# Side chains at the interface between an antibody Fv and an archaeal RNase III domain protein

The starting design was an antibody Fv of 227 residues, with loops from both VH and VL resting on a helical surface of its target, an RNase III domain-containing protein from a Candidatus Bathyarchaeota archaeon. All structures and binding effects described here were computed, and none has been checked by experiment.

Target sequence: MMKLFPFVEKFRSLEEVMADHKLAALGDAFVNFVYSLALSKKENRPLGIRVKGSVLSKSLKAAELRGFLPSRIDSHAQADAAEALIVYAWMRNIISINEAISILSEADTATEAFTRLLRVIAERIKKKERKGLF

Starting design: VH: DVQLKQSGSSLVQPSQSLSVTCTVSGFSLTKYGVHWVRQSPGKGLEWLGVIFSFGYAMYNAAFISRLSITKDNSKSQVFFKMNSLQARDTAIYYCARDLNPKVAMDPMAYWGQGTSVTVSS VL: DIQVTQTPSSLSASLGGKVTITCKTSQDIEGFLAWYQHKPGKGPRLLIHYADELQPGIPSRFSGSGSGRDYSFSISNLEPEDIATYYCLQDDLTSTFGGGTKLEIK

Structure prediction before any mutation:
């Protein structure tokens, strides 16, 4: 059986994941696609939309994930870190697209939606790390 | 001293809704998730869903269209609501606390006394 | 959805004997499997989590093992209080109970 994304196994820490610019670029595409699907489900019609960087940076802070980042980084780098983490989690089978759509479509605001998604991801990573699996 | 106390037995007519309140003590709903599980005569134990410490609710896919789990942290109460009950939903319904605080999916360590629910014709 | 197949559905065994119950999952769950004992009129009792970690107060004659998709649970030196229905629970990303195993002592 062939793995689709063997390159994700080369990351040695969440700090490396959240700082990788190429992973963040891929994450930007992933996050916009999945959020568009979540809104399409919620509104019961096709919608294409991009997630604001401010939503992602606020969500990263609310999910208490800034501790993996250097001090005093700007909101654009925080938004990139959120995007990188989300696509990384998907590639590692920590979150599925269907579950991400469900989480994102159930919240009242985009910031709440992404805060919940990031909290789910972080808690799953912590569970696996405690058992030596990440 | 960890306790989960559930509201009492219900007789429900077909197509009606079930509401069960789980009142907890000895721990905080801001630190532990609370699950719902039922035991039916034909199927044994079934996991229905969980509300995590941070307020995210996750449901068994078979029940998601008719199940709502919510909570009030300040009252130490978890609310279970299931709509459109039928005879096959006759079961004992349990709430149960996570084994560990502030984790993702976790096994259930402390259980309520159960709420017997009968769906009559 | 993760399927959980628990076998056998029932067992009959003698006092002092040993029984083994198995659970197989449709995908690798990385050891996130628990075992429960359920007696009529009582809530379920957690015996083992993470495949082989015994809960405090549970006798060492209960044991678990396994990895990946294949997990086993054993009771040695069977006692009358072990009459119950036993369930596995996979708890990786979601939760799914096995179908249960009714244990009778003859």
């Amino acid at each position: 059986m062939m793995k689709l994304f063997p390159f994700v196994e080369k990351f040695r820490s969440l700090e490396e994941v959240m700082a990788d610019h190429k992973l963040a670029a891929l994450g930007d595409a992933f996050v916009n696609f999945v959020y568009s699907l979540a809104l399409s489900k919620k509104e019961n019609r096709p919608l294409g939309i991009r997630v604001k960087g401010s939503v992602l940076s606020k969500s990263l802070k609310a999910a208490e994930l800034r501790g993996f980042l250097p001090s005093r980084i700007d909101s654009h780098a925080q938004a990139d870190a959120a995007e990188a983490l989300i696509v990384y989690a998907w590639m590692r089978n920590i979150i599925s697209i269907n579950e991400a759509i469900s989480i994102l479509s159930e919240a009242d605001t985009a910031t709440e939606a992404f805060t919940r998604l990031l909290r789910v991801i972080a808690e799953r990573i912590k569970k696996k790390e405690r058992k030596g699996l990440f | 001293d960890v306790q989960l106390k559930q509201s009492g037995s219900s007789l429900v007519q077909p197509s009606q809704s079930l509401s069960v309140t789980c009142t907890v003590s000895g721990f905080s709903l801001t630190k532990y998730g609370v699950h719902w599980v039922r035991q039916s005569p034909g199927k044994g134990l079934e996991w229905l869903g969980v509300i995590f410490s941070f307020g995210y609710a996750m449901y068994n896919a078979a029940f998601i269209s008719r199940l709502s789990i919510t909570k009030d942290n300040s009252k130490s109460q978890v609310f279970f609501k299931m709509n459109s009950l039928q005879a096959r939903d006759t079961a004992i319904y349990y709430c149960a606390r996570d084994l560990n605080p502030k984790v993702a999916m976790d096994p259930m360590a402390y259980w309520g006394q159960g709420t017997s629910v009968t769906v009559s014709s | 959805d993760i399927q959980v197949t628990q076998t056998p559905s029932s067992l009959s065994a003698s006092l002092g004997g040993k029984v083994t119950i198995t659970c197989k999952t449709s995908q690798d769950i990385e050891g996130f499997l628990a075992w429960y004992q359920h007696k009529p009129g009582k809530g379920p009792r957690l015996l083992i989590h993470y495949a082989d970690e015994l809960q405090p107060g549970i006798p060492s004659r209960f044991s678990g093992s396994g990895s990946g998709r294949d997990y086993s649970f054993s009771i040695s030196n069977l006692e009358p209080e072990d009459i119950a229905t036993y369930y596995c629970l996979q708890d990786d990303l979601t939760s799914t109970f096995g179908g249960g195993t009714k244990l009778e002592i003859k």

Numbering runs sequentially along each chain and follows no antibody scheme. Binder residues are marked VH or VL, and unmarked residues belong to the target.

At one end of the site, CDR-H2 set its aromatic rings against the target. VH F54 lay on R119, V120 and E123, while VH Y56 covered I103 and V120 and hydrogen-bonded to E99. In the middle, VH A104 sat against E123 and R124, and VL L93 also leaned on R124. Target K127 was held by backbone hydrogen bonds involving VH M105, VL D91 and VL D92.

The other end was rich in lysine. VL E30 and VL D92 formed salt bridges with K128, VL E53 paired with K131, and VL F32 and VL Y50 added aromatic packing. Each variant was built on the working design, meaning the best one found up to that point, and was compared with it.

## The center of the site and its flanking loops

The first variant, VH A104K/VL E30W, was expected to be a much weaker binder. The model could not place it reliably, so only the old contacts offered clues. A long, positive lysine had replaced the small alanine beside R124, and tryptophan removed the carboxylate that had paired with K128. Either mutation could have been costly, and the starting design was retained.

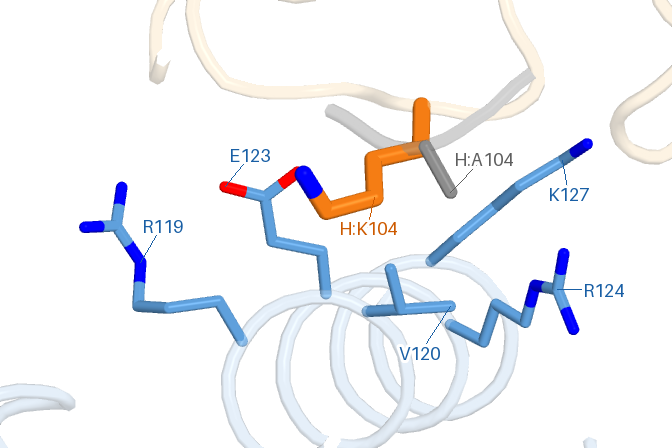
VH A104K, overlaid on the starting pose near R119, V120, E123, R124 and K127, with the old side chain gray, the new one orange and target residues blue. Throughout, dashed lines are the polar contacts of just the one model drawn; the text goes by what most predictions agree on, which may be fewer bonds.

With VH F54P/VL L93F, predicted affinity decreased sharply, and the binding pose became uncertain. Proline removed the ring that had spanned R119, V120 and E123, and it may also have constrained the CDR-H2 backbone. Phenylalanine changed the shape presented to R124 by VL L93. Their separate effects could not be distinguished.

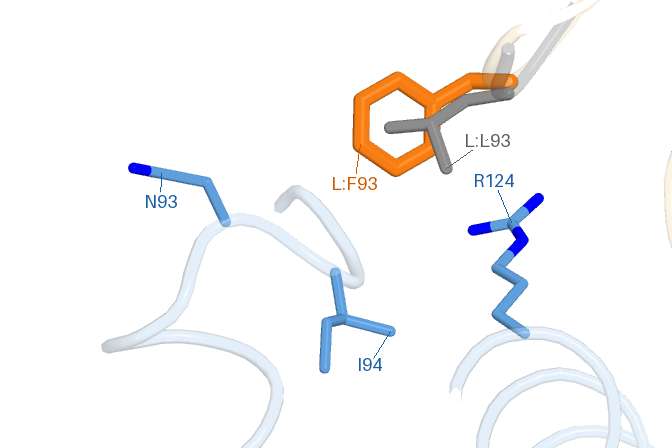
VL L93F, overlaid on the starting pose beside target N93, I94 and R124.

VH A104S alone produced a large decrease in predicted affinity. The alanine methyl group had nestled against E123 and R124, but the serine variant had no dependable pose. Serine adds only a hydroxyl, which suggested a spot with little spare room or no partner to compensate a polar group for losing water.

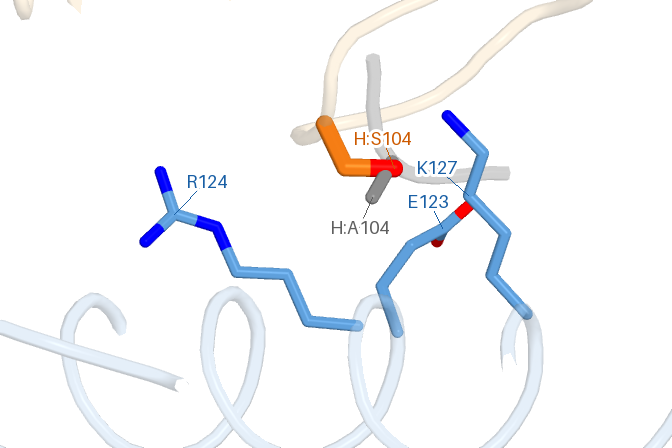
VH A104S with target E123, R124 and K127.

VL L93E was expected to be a far weaker binder. A glutamate near R124 might seem to offer a salt bridge, yet no convincing complex emerged. Leucine had packed against that arginine, whose side chain has a sizeable nonpolar surface. The position probably needed this packing more than it needed another charge next to VL D91 and VL D92.

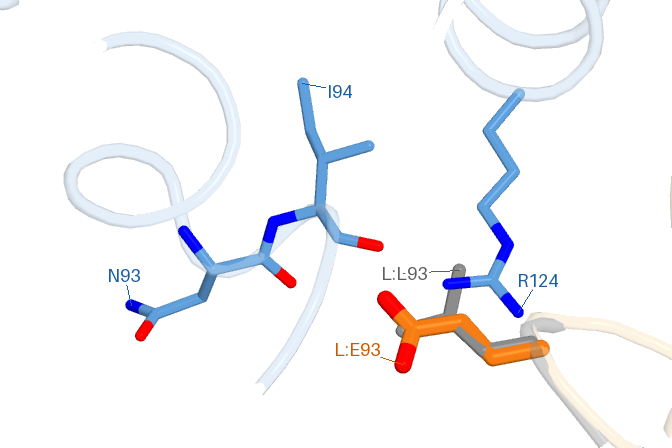
VL L93E beside target N93, I94 and R124.

Predicted affinity decreased steeply with VL F32V. The phenylalanine ring had lain across K127, K131 and L133, and its replacement left the Fv without a well-defined placement. Valine is hydrophobic too, but it was probably too short to cover the lysines' hydrocarbon stems.

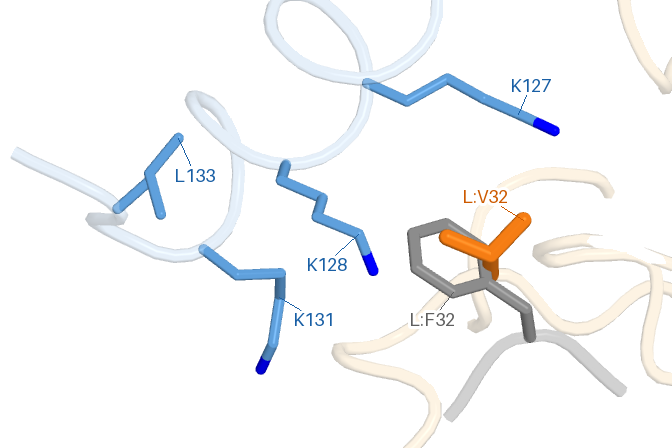
VL F32V near target K127, K128, K131 and L133.

VL E30D was expected to be a weaker binder. Aspartate kept the salt bridge to K128, but packed against K131 where glutamate had reached L133. VL Y50 gained contact with R130, while VL F32 lost L133, VL E53 lost its salt bridge to K131, and VL L93 came away from R124. Shortening the acid by one carbon apparently preserved its own ion pair at its neighbors' expense. The starting sequence remained the working design.

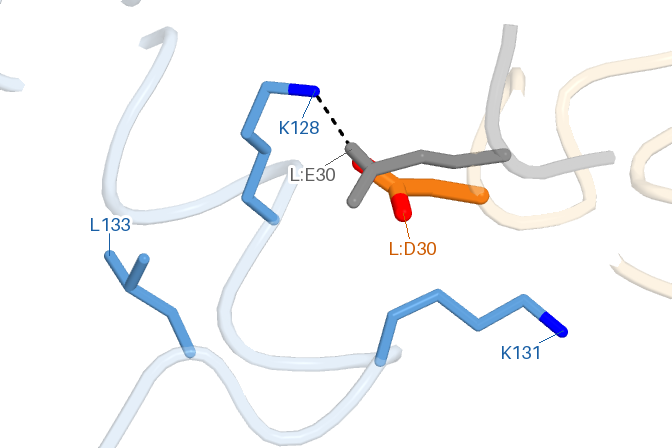
VL E30D with target K128, K131 and L133.

## The VH loops along the helical surface

With VH K102E, predicted affinity increased. The lysine had only grazed E123 and R130, whereas glutamate formed a salt bridge with K126. Nearby, VH N100 settled against R130 and VH V103 against K127, although VH Y56 lost its hydrogen bond to E99. Reversing the charge probably suited this basic stretch of the target and helped CDR-H3 lie closer. The mutation was carried forward.

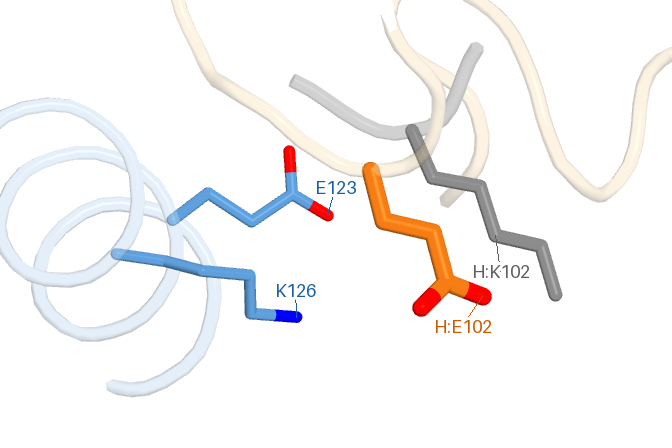
VH K102E near target E123 and K126.

VH Y56K was expected to be a much weaker binder than the new working design. Tyrosine had covered I103 and V120, a nonpolar patch on an otherwise highly charged surface. With lysine, the model found no trustworthy pose. Acidic target residues lay nearby, but any attraction to them seemed unable to replace the broad ring.

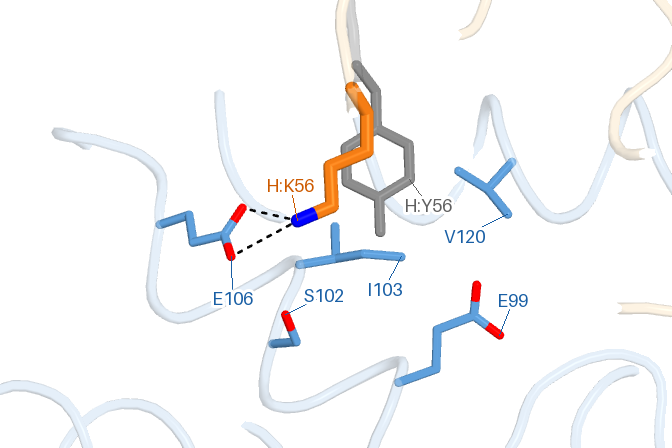
VH Y56K among target E99, S102, I103, E106 and V120.

Tested alone on the working design, VH A104K decreased predicted affinity greatly. Alanine had been packed against E123, and the lysine variant could not be positioned with confidence. Lysine here was therefore damaging even without VL E30W. Together with the serine result, this suggested a close fit that favored a small, nonpolar side chain.

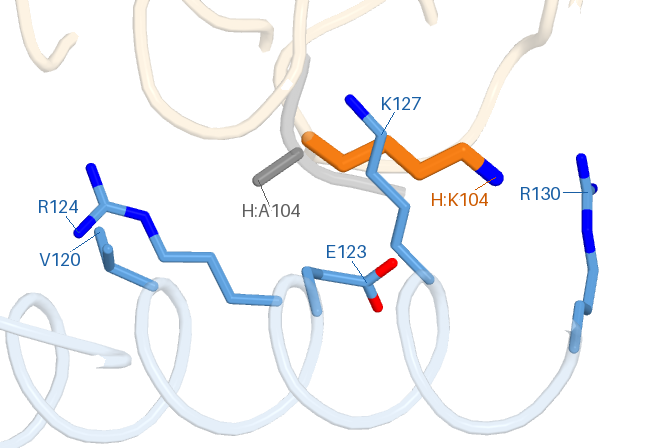
VH A104K with target V120, E123, R124, K127 and R130.

VH M105I was expected to be a stronger binder and became the working design. Both methionine and isoleucine made a backbone hydrogen bond to K127, so the contacts did not explain the gain. A branched, less flexible side chain may have helped hold CDR-H3 in shape.

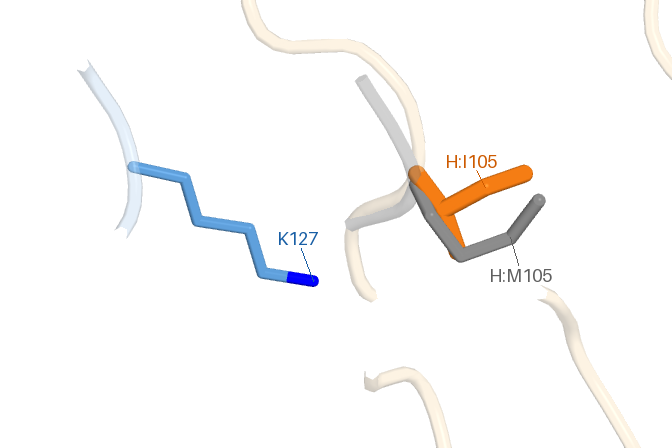
VH M105I beside target K127.

## Charges in and around the interface

The double mutation VL E30R/VL E53V caused a large decrease in predicted affinity. The glutamates had paired with K128 and K131, respectively, and without them the pose was unresolved. Arginine also brought a positive charge to a lysine-rich region. Lost charge complementarity was a plausible cause, though neither mutation was tested alone.

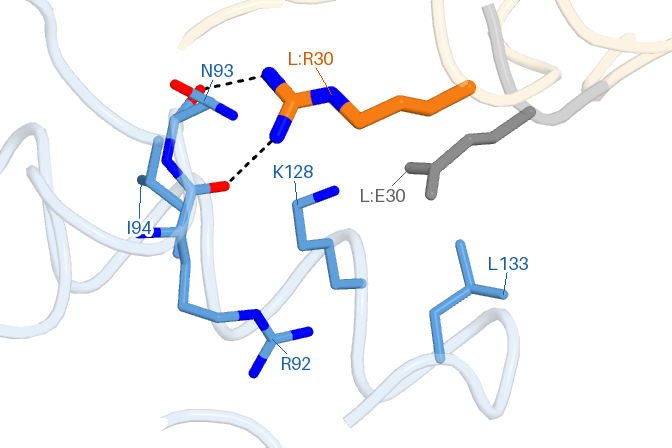
VL E30R near target R92, N93, I94, K128 and L133.

VH M58E was expected to be a far weaker binder. Methionine had made only glancing contact with E99 and R124. Glutamate did form a salt bridge to R124, but it also sat close to the negative charge of E99. Repulsion, perhaps with the cost of shedding water, appeared to outweigh the new ion pair. A charged side chain has to suit all of its neighbors.

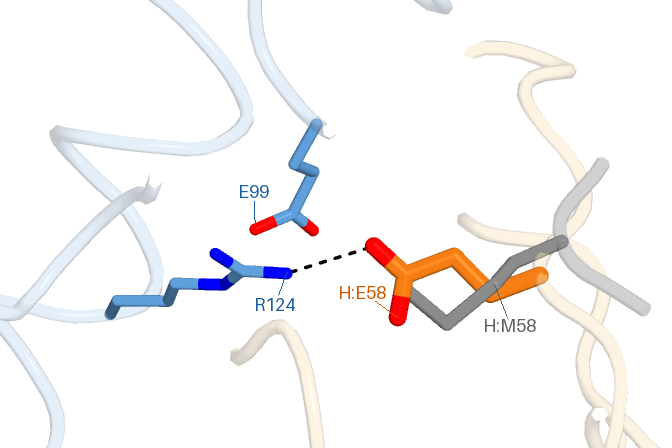
VH M58E with target E99 and R124.

Predicted affinity increased with VH D98S. Neither aspartate nor serine touched the target consistently, so the effect was presumably indirect. VH F52 gained packing on E123 as VH F54 lost it, and VL D91 lost a salt bridge to K127. These shifts did not clearly account for the improvement, although removing a charge at the base of CDR-H3 might have let the loop settle differently. Serine joined VH K102E and VH M105I in the working design.

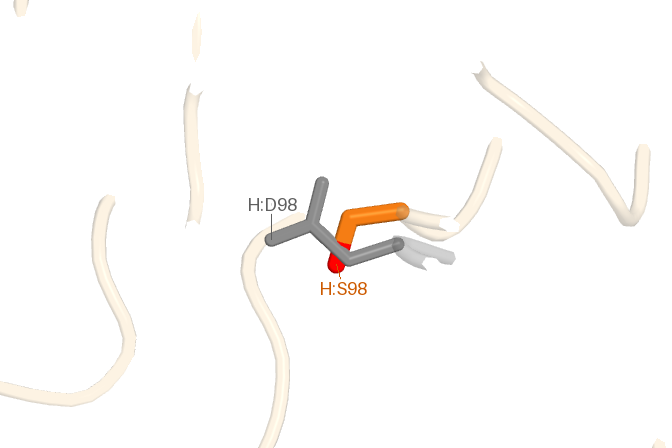
VH D98S, with no target residue near enough to be drawn.

VL F32D/VL D91E was expected to be a weaker binder. VL D32 formed salt bridges with K127 and K131, but of the ring's packing on K127, K131 and L133, only that on K131 remained. VL E91 kept the backbone hydrogen bond to K127.

Elsewhere, VH D106 gained a salt bridge to K127 and VL E30 a backbone hydrogen bond to K131. Against this, VL E30 left L133, VL E53 lost its pairing with K131, and VL D92 lost its backbone hydrogen bond to K127. The new ion pairs apparently did not repay the lost contacts, although the effect could not be assigned to one mutation. Neither was kept.

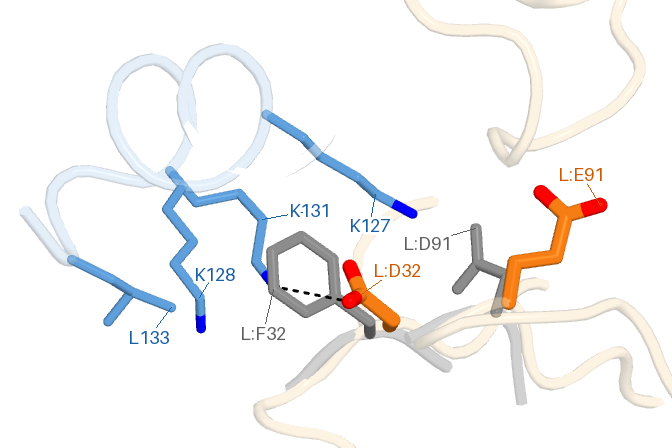
VL F32D/VL D91E near target K127, K128, K131 and L133.

## Ring side chains around V120, R124 and the lysines

VH P101V/VL L93Y left predicted affinity essentially unchanged. Valine preserved the backbone hydrogen bond that proline had made with R130. Tyrosine kept leucine's packing and backbone hydrogen bond at R124, added packing on target N93, I94 and K128, and hydrogen-bonded to the backbone of target N93. The broader contact brought no net benefit, either because it was worth little or because the VH mutation offset it. The working design stayed as it was.

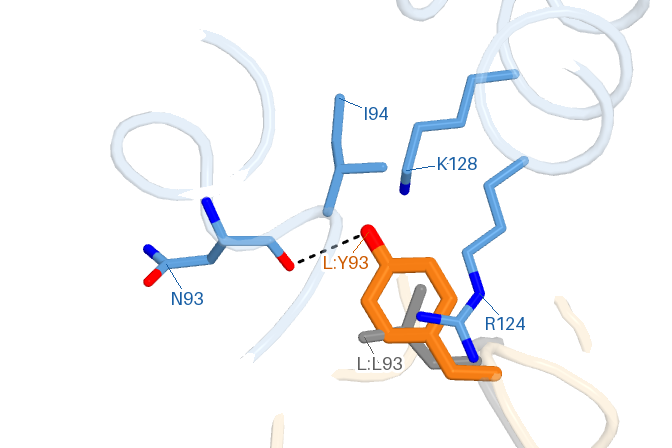
VL L93Y with target N93, I94, R124 and K128.

VL F32Y/VL L93W was expected to be a stronger binder. Tyrosine kept an aromatic ring on K127 and K131 and contacted K128 in place of L133. Tryptophan gave up the backbone hydrogen bond to R124 but still packed against it, and extended to E99 and V120. On the VH side, VH Y56 gained packing and a hydrogen bond with E106, and VH M58 reached I103.

Backbone hydrogen bonds from VH P101 to R130 and from VL D92 to K127 were lost, as was the contact between VL E30 and L133. Better coverage of the I103 and V120 patch may have outweighed these losses, but the credit belonged to the pair. Both mutations were carried forward.

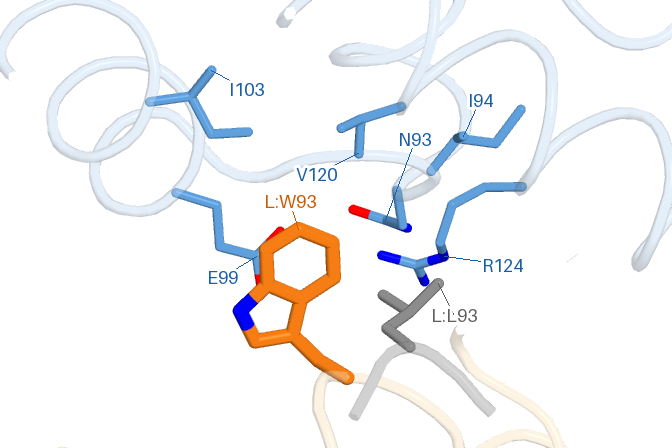
VL L93W among target N93, I94, E99, I103, V120 and R124.

With VH F52W, predicted affinity decreased substantially. Tryptophan packed on V120 and E123 just as phenylalanine had. VL D92 regained its backbone hydrogen bond to K127 and VL W93 touched I94, but VH Y56 lost its packing on I103 and all its contact with E106. The larger ring seemed to have displaced a valuable neighbor, so phenylalanine was retained.

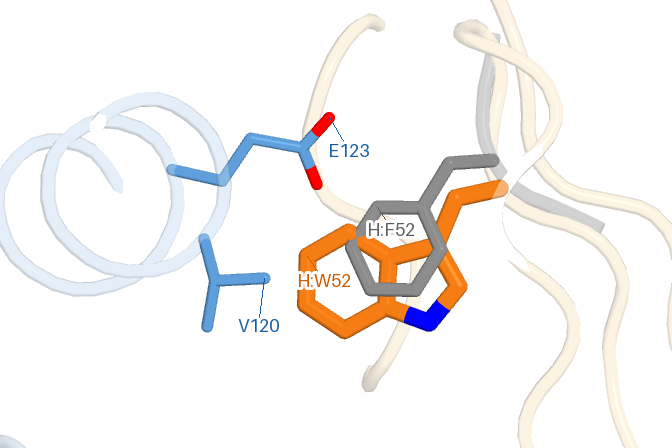
VH F52W against target V120 and E123.

## The resulting complex

The best design overall combined VH D98S/K102E/M105I with VL F32Y/L93W. It was expected to be a much stronger binder than the starting Fv, and its interface was modeled with confidence.

Final design: VH: DVQLKQSGSSLVQPSQSLSVTCTVSGFSLTKYGVHWVRQSPGKGLEWLGVIFSFGYAMYNAAFISRLSITKDNSKSQVFFKMNSLQARDTAIYYCARSLNPEVAIDPMAYWGQGTSVTVSS VL: DIQVTQTPSSLSASLGGKVTITCKTSQDIEGYLAWYQHKPGKGPRLLIHYADELQPGIPSRFSGSGSGRDYSFSISNLEPEDIATYYCLQDDWTSTFGGGTKLEIK

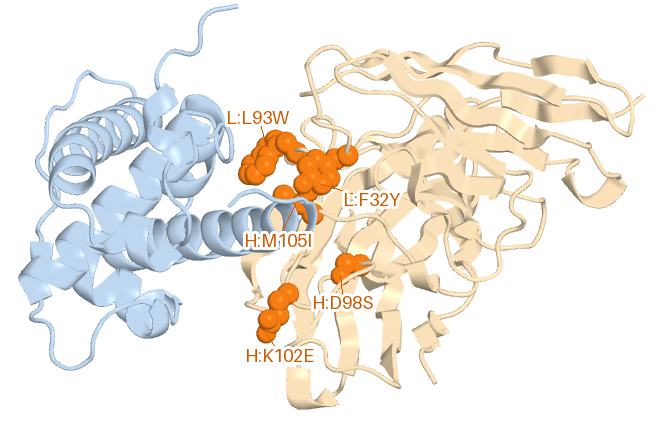
The whole final complex, with the target pale blue, the binder pale orange and the side chains that differ from the start shown as orange spheres.

## What this target wants from a binder

The predictions favored nonpolar cover over I103, V120 and the stems of the surrounding charged residues. VH F52, VH Y56, VH M58 and VL W93 supplied it, with VH F54 resting on R119 and the hydroxyl-bearing VH Y56 also bonding to E106. They disfavored lysine at VH 56, glutamate at VH 58 or VL 93, and a larger ring at VH 52.

Along the basic stretch, the predictions favored well-placed acids: VH E102 for K126, VH D106 for K127 and R130, VL D91 for K127, VL D92 for R124 and K128, VL E30 for K128, and VL E53 for K131. At VL 30, glutamate did better than the shorter aspartate. The lysines also called for an aromatic ring at VL 32, as variants with valine or aspartate there fared worse.

Within CDR-H3, the models preferred alanine at VH 104 over serine or lysine, isoleucine at VH 105 and serine at VH 98. Overall, they favored adding a salt bridge where it replaced a poorly matched charge, and avoiding one that sacrificed packing or brought like charges together.